Q: The target is a protease inhibitor I42 family protein from Ferruginibacter, and the binder is an 83-residue minibinder. I have both starting sequences here.
Target sequence: MPSVTLSVNEKKELRFPGLGTAGYRWKCNLDDETKVKVERQLDDKPMKQNTVGASNDEIFTLTALKKGTVHATFIQYRNWEPESSAIKKMGYTIEIF
Starting binder sequence: QEPLVTEEEVKGFKKMLKYALKKAGKKLIEKAKKENLILYRILKKYGNGDQKLDSPELSEEIYKFTASELESMNDFIDNVLNQ
How does the starting design sit on the target?

A: Two of its helices do the work in the modelled complex. On helix 1, E9 hydrogen-bonds to the target's T21 and packs against T21 and A22, while K15, M16 and Y19 gather around the target's W80. On helix 6, E71 reaches G20, T21, L42, S55 and N56 of the target, N74 hydrogen-bonds to the backbone of G20 and T21, and D75 forms salt bridges with R25 and R40. D78 and N79 add contacts with the target's R25 and N79. These structures are computed, and so is every outcome below: each comes from comparing how a structure prediction model rates the interface before and after a swap, with nothing measured.

Q: Start with helix 6. Tighter or looser binding after N74S?

A: Looser, by a wide predicted margin. In the running best, N74's side chain hydrogen-bonds to the backbone of the target's G20 and T21. The model finds no reliable placement for S74, so those bonds can't be counted on. Serine is also polar but shorter, and probably can't replace what asparagine's amide does here. N74 stays.

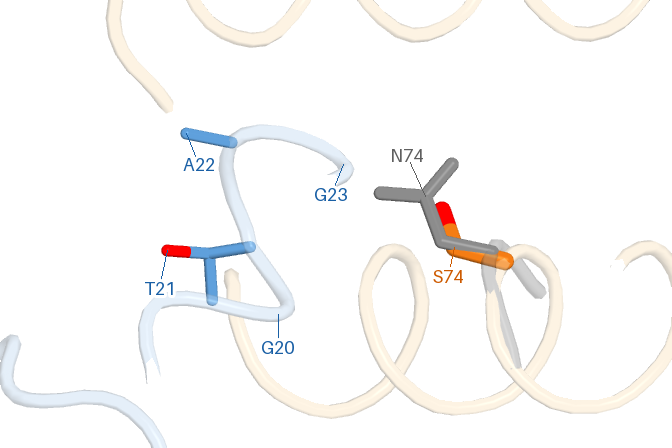
Close-up of N74S laid onto the earlier design's pose, with the old side chain in gray, the new one in orange and the target's G20, T21, A22 and G23 in blue. The close-ups each come from a single predicted structure, whose polar contacts are dashed; the discussion ignores those that don't recur across predictions.

Q: Can I order A67V plus L81Y, both on helix 6, without worrying about losing binding?

A: No, binding likely drops, and steeply. A67 only grazes the target's T21 and L81 only grazes its N79, yet neither replacement settles into a dependable position. Both new side chains are larger, so crowding is a plausible cause, but the pair can't show which swap does the harm. Neither is kept.

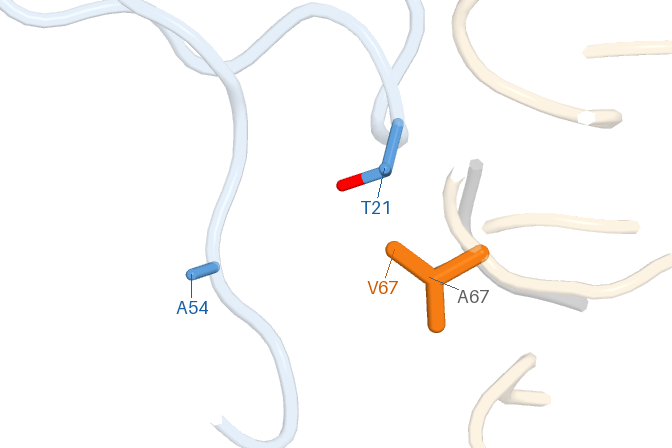
Close-up of A67V, with the target's T21 and A54.

Q: True or false: the E71L variant would outperform the running best in binding the target.

A: False, it would underperform, by a plain margin in the prediction. E71 packs against the target's G20, T21, L42, S55 and N56, and hydrogen-bonds to both the side chain and the backbone of N56. L71 has no trustworthy pose. Leucine can pack but its side chain can't hydrogen-bond, which likely leaves N56 unsatisfied. E71 stays.

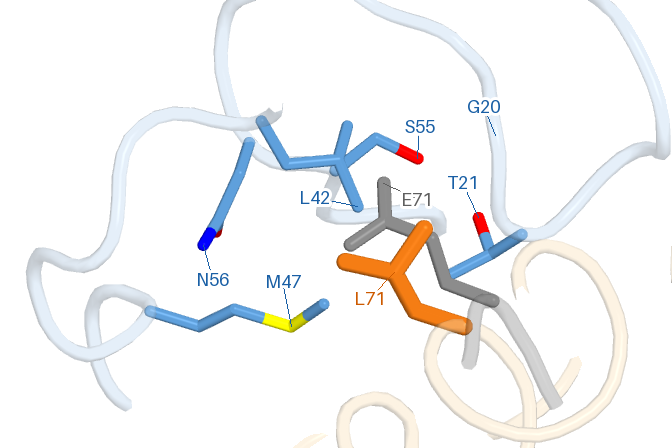
Close-up of E71L, with the target's G20, T21, L42, M47, S55 and N56.

Q: Tighter or looser binding after G12R on helix 1 together with A67P on helix 6?

A: Looser, and the predicted loss is large. G12 lightly touches the target's W80, and A67 does the same to T21. The model can't place R12 or P67 with confidence. Arginine brings bulk and charge where there was no side chain, and proline tends to disturb a helix, so either could be at fault. The running best is unchanged.

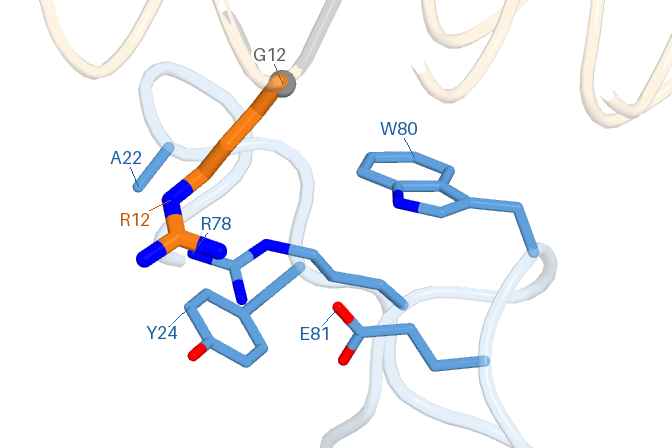
Close-up of G12R, with the target's A22, Y24, R78, W80 and E81.

Q: Can I order D78P, near the end of the binder, without worrying about losing binding?

A: Yes, binding should hold steady, though the prediction shows no gain either. D78 packs against the target's R25 and hydrogen-bonds to its N79. P78 keeps the packing but gives up the bond, while the backbone of the binder's D75 picks up a hydrogen bond to R25. One contact lost and one gained may roughly cancel. With no improvement, D78 stays in the running best.

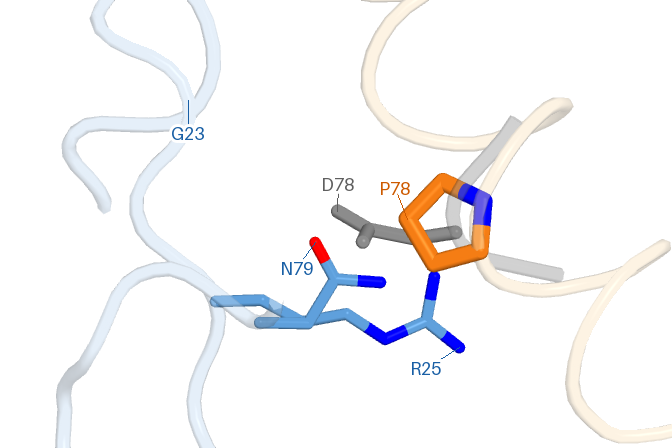
Close-up of D78P, with the target's G23, R25 and N79.

Q: True or false: the N74T variant would outperform the running best in binding the target.

A: False, it would underperform, and badly, according to the model. The asparagine's hydrogen bonds to the backbone of the target's G20 and T21 are again at stake, and T74 has no dependable pose. Like serine, threonine offers a hydroxyl in place of the amide, which probably isn't an adequate substitute. N74 stays.

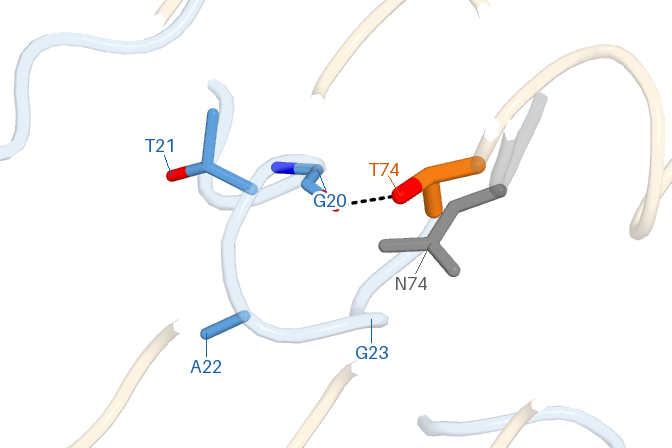
Close-up of N74T, with the target's G20, T21, A22 and G23.

Q: Tighter or looser binding after L17I on helix 1 plus S68Q on helix 6?

A: Tighter, by a plain margin in the prediction. Neither original residue has a lasting contact with the target. I17 still has none, and Q68 just reaches the target's M47. Glutamine's longer side chain may help it get there, but so light a touch doesn't really explain the gain, and the two swaps can't be separated. Both are carried forward in the new running best.

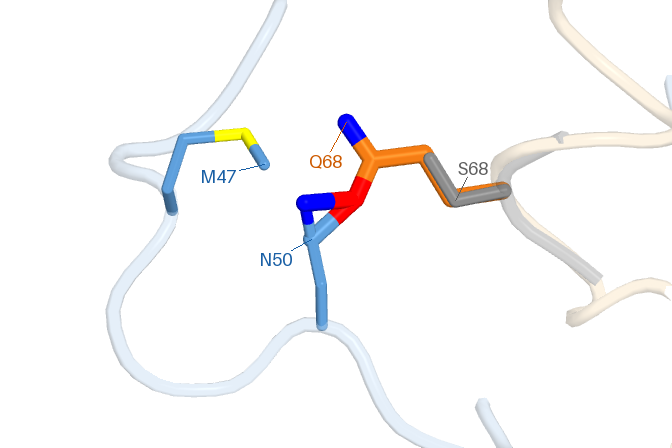
Close-up of S68Q, with the target's M47 and N50.

Q: Can I order E8P, near the start of helix 1, without worrying about losing binding?

A: Yes, binding should improve, again plainly. Position 8 has no lasting contact with the target before or after the swap. The changes appear elsewhere: M16 now packs against the target's N79, Q68 hydrogen-bonds to the backbone of M47, and E71 packs against M47 too. Those gains fit the better prediction, but the contacts don't show how P8 would cause them. P8 joins the running best.

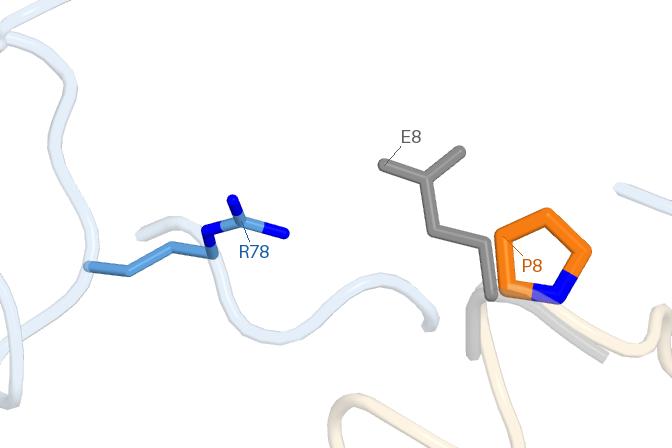
Close-up of E8P, with the target's R78.

Q: True or false: the D75L variant, changed in the middle of helix 6's contact face, would outperform the running best in binding the target.

A: False, it would underperform by a wide predicted margin. D75 forms salt bridges with the target's R25 and R40 and packs against L42. L75 has no reliable pose. Leucine gives up the negative charge facing two arginines, and whatever packing it offers probably doesn't make up for that. D75 stays.

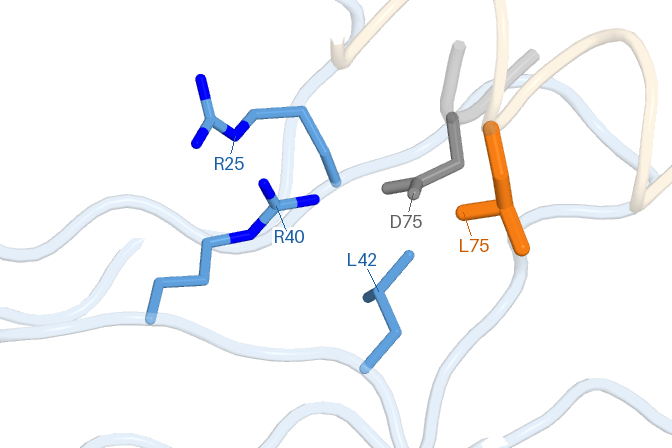
Close-up of D75L, with the target's R25, R40 and L42.

Q: Tighter or looser binding after E9D on helix 1 together with E71T on helix 6?

A: Looser, with a large predicted drop. E9 hydrogen-bonds to the target's T21 and packs against T21 and A22. E71 covers G20, T21, L42, M47, S55 and N56, with its hydrogen bonds to N56. Neither D9 nor T71 is placed confidently. Both are shorter than glutamate, so lost reach is a fair guess, but the blame can't be divided between them. Both glutamates stay.

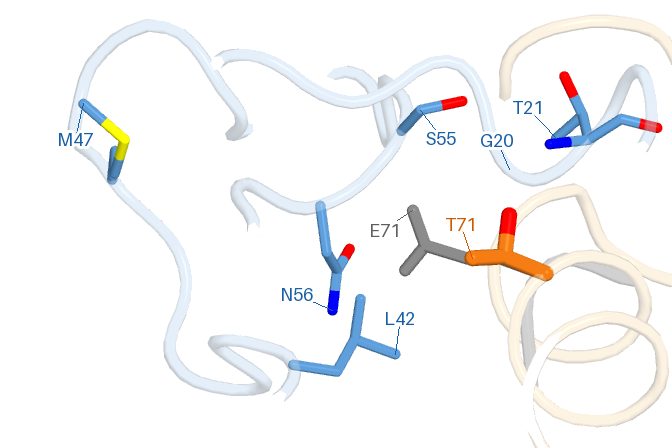
Close-up of E71T, with the target's G20, T21, L42, M47, S55 and N56.

Q: Can I order A67I plus L70N, both on helix 6, without worrying about losing binding?

A: No, binding likely drops, and a long way. A67 lies lightly against the target's T21, M47 and A54, and L70 lightly against T21. The model gives no firm position for I67 or N70. Isoleucine may be too bulky for that spot, and asparagine trades away leucine's greasy surface, but the pair doesn't say which matters more. Neither is kept.

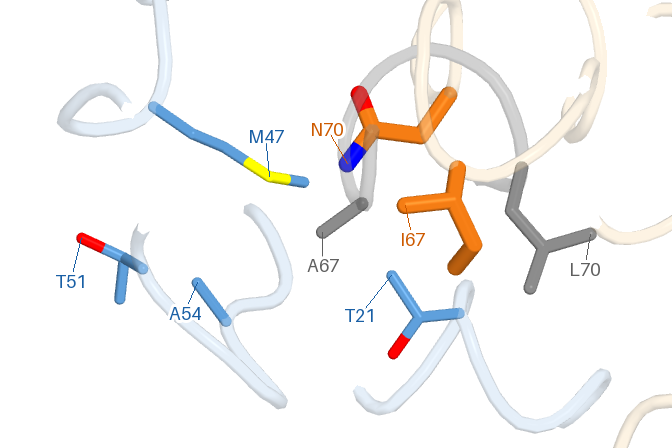
Close-up of A67I and L70N laid onto the earlier design's pose, with the target's T21, M47, T51 and A54.

Q: True or false: the E71N variant would outperform the running best in binding the target.

A: False, it would underperform, and the predicted gap is large. Asparagine can still hydrogen-bond, yet N71 finds no dependable pose in place of E71's broad packing and its bonds to the target's N56. Being polar is apparently not enough, and the shorter side chain may fall short. E71 stays.

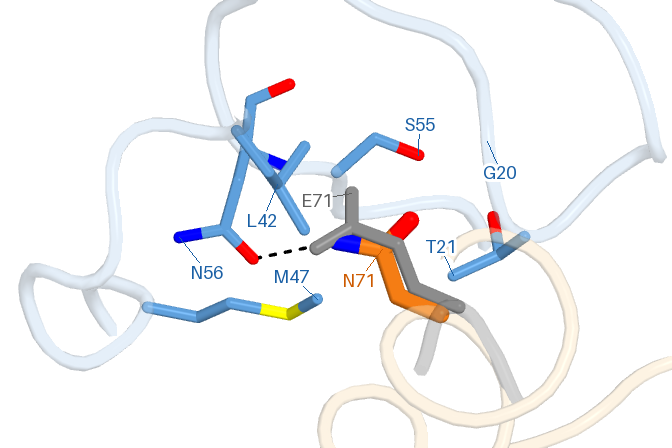
Close-up of E71N, with the target's G20, T21, L42, M47, S55 and N56.

Q: Tighter or looser binding after D75W?

A: Tighter, by a wide margin in the prediction. D75's salt bridges with the target's R25 and R40 go, and W75 packs across R40, Q41, L42 and E58 instead. The binder's D78 now forms salt bridges with both arginines, and A67's backbone hydrogen-bonds to T21. Lost are M16's packing on the target's N79 and the binder N79's bond to R25. Tryptophan's large aromatic surface, with D78 supplying the charge, likely outweighs what D75 gave. W75 is carried forward.

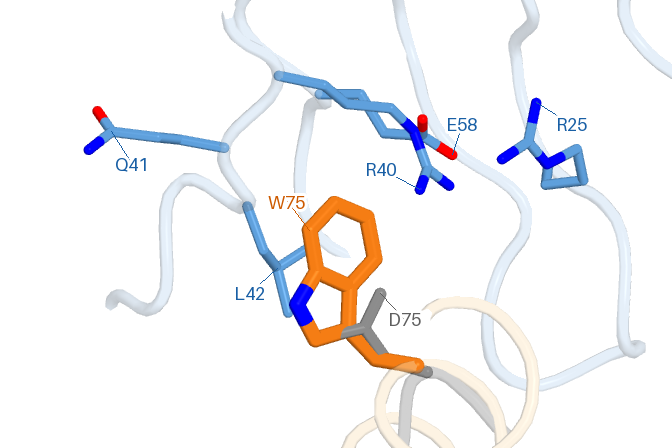
Close-up of D75W, with the target's R25, R40, Q41, L42 and E58.

Q: Can I order E71S without worrying about losing binding?

A: No, binding likely drops, and heavily. E71 sits close to the target's D44, a like charge, so removing it might look helpful. But S71 keeps only the packing on T21 and loses the rest, including the hydrogen bonds to N56. Serine is probably too small to span this patch, and easing the repulsion doesn't compensate. E71 stays.

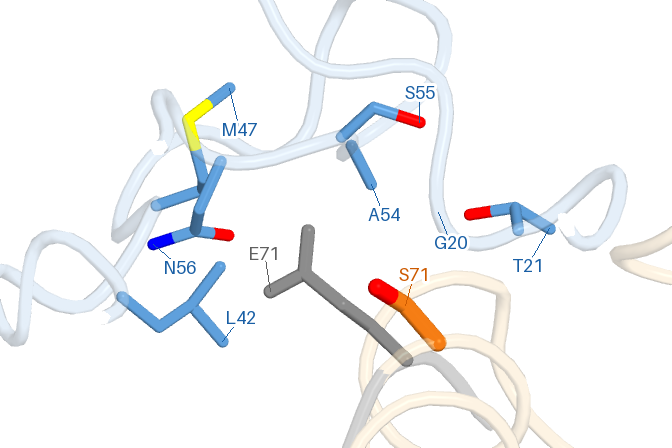
Close-up of E71S, with the target's G20, T21, L42, M47, A54, S55 and N56.

Q: True or false: the M16H variant, changed on helix 1, would outperform the running best in binding the target.

A: False, it would underperform, by a plain predicted margin. M16 packs against the target's G23 and W80. H16 keeps W80 and gains a hydrogen bond to the target's N79, but drops G23, which the binder's N74 now packs against. L81 also loses its packing on the target's N79. Histidine is more polar than methionine, so it may suit this greasy spot less well. M16 stays.

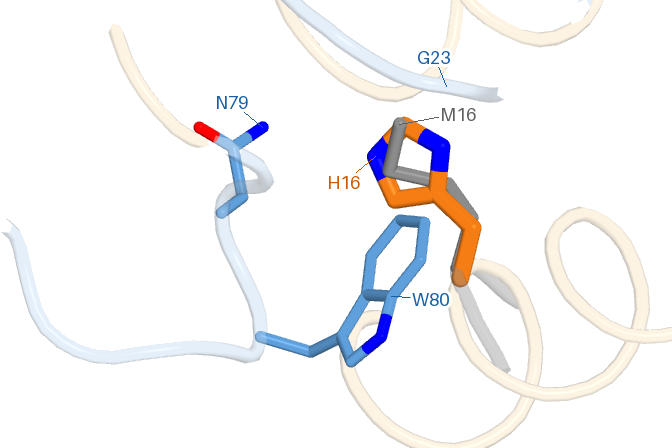
Close-up of M16H, with the target's G23, N79 and W80.

Q: Tighter or looser binding after E9N on helix 1 plus D78L on helix 6?

A: Looser, by a large predicted margin. E9 packs against the target's T21 and A22, while D78 holds salt bridges with R25 and R40 and a hydrogen bond to N79. Neither N9 nor L78 has a reliable pose. Leucine can't answer the arginines' charge, a likely cost, though N9's share is unknown. Both originals stay.

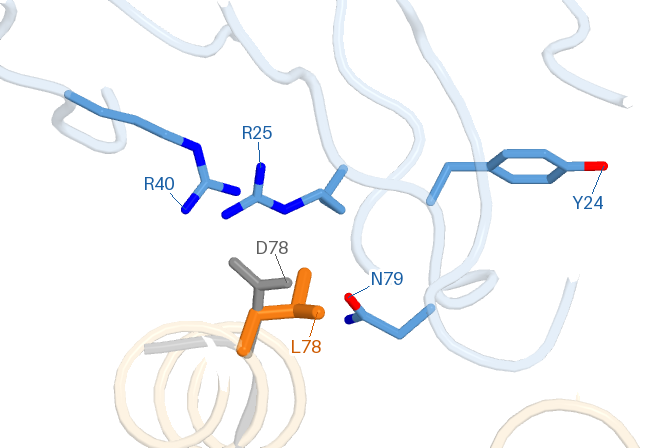
Close-up of D78L laid onto the earlier design's pose, with the target's Y24, R25, R40 and N79.

Q: Can I order L81F, near the binder's C-terminus, without worrying about losing binding?

A: No, binding likely drops, by a plain margin. L81 packs against the target's N79, and F81 makes only slight contact with it. The binder's N82 loses its hydrogen bond to that same residue, while the binder's own N79 gains one to the target's R40. The bulkier ring may simply fit less well. L81 stays.

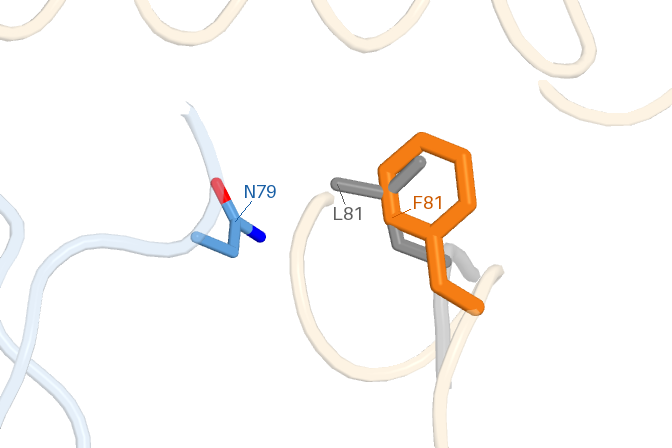
Close-up of L81F, with the target's N79.

Q: Which design is the overall best, then?

A: The one carrying L17I, S68Q, E8P and D75W, predicted to bind far better than the starting design. Whether it binds in reality is unknown.
Final binder sequence: QEPLVTEPEVKGFKKMIKYALKKAGKKLIEKAKKENLILYRILKKYGNGDQKLDSPELSEEIYKFTAQELESMNWFIDNVLNQ

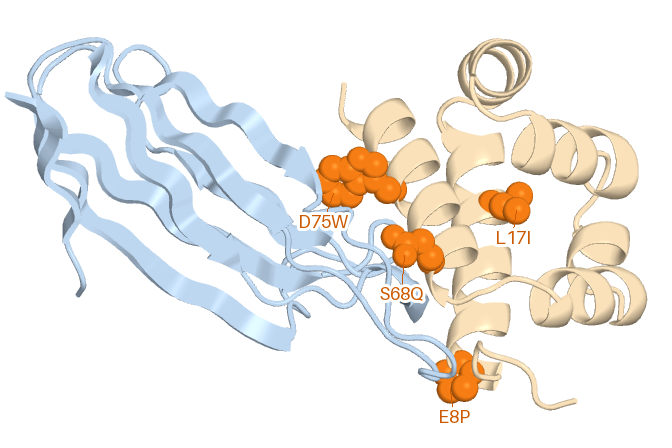
The whole final complex, with the target in pale blue, the binder in pale orange and the side chains that differ from the start as orange spheres.

Q: So what does this target want from a binder?

A: The predictions favor a helix 6 that keeps E71 and N74. At 71, leucine, asparagine and serine each fail alone, so the site seems to want glutamate's length and its hydrogen bonds to the target's N56 together. At 74, serine and threonine both fail, which favors asparagine's amide against the backbone of G20 and T21.

Position 75 favors a broad aromatic: tryptophan covers R40, Q41, L42 and E58, where leucine does poorly. With W75 in place, an acid at 78 can pair with R25 and R40. D78P costs nothing before W75 arrives, and D78L is tried only alongside E9N, so the need for that acid is likely, not proven.

Around W80, the predictions favor M16 over histidine, with K15 and Y19 packing alongside. L81 is favored over phenylalanine. Keeping 67 small looks prudent, though every larger residue there is tested with a second swap. Q68 ends up hydrogen-bonded to D44 and to the backbone of K45 and M47, but it arrives with L17I, so its own credit is uncertain.

Avoid shortening E71, replacing N74 with a small hydroxyl residue, or leaving R25 and R40 without a good partner.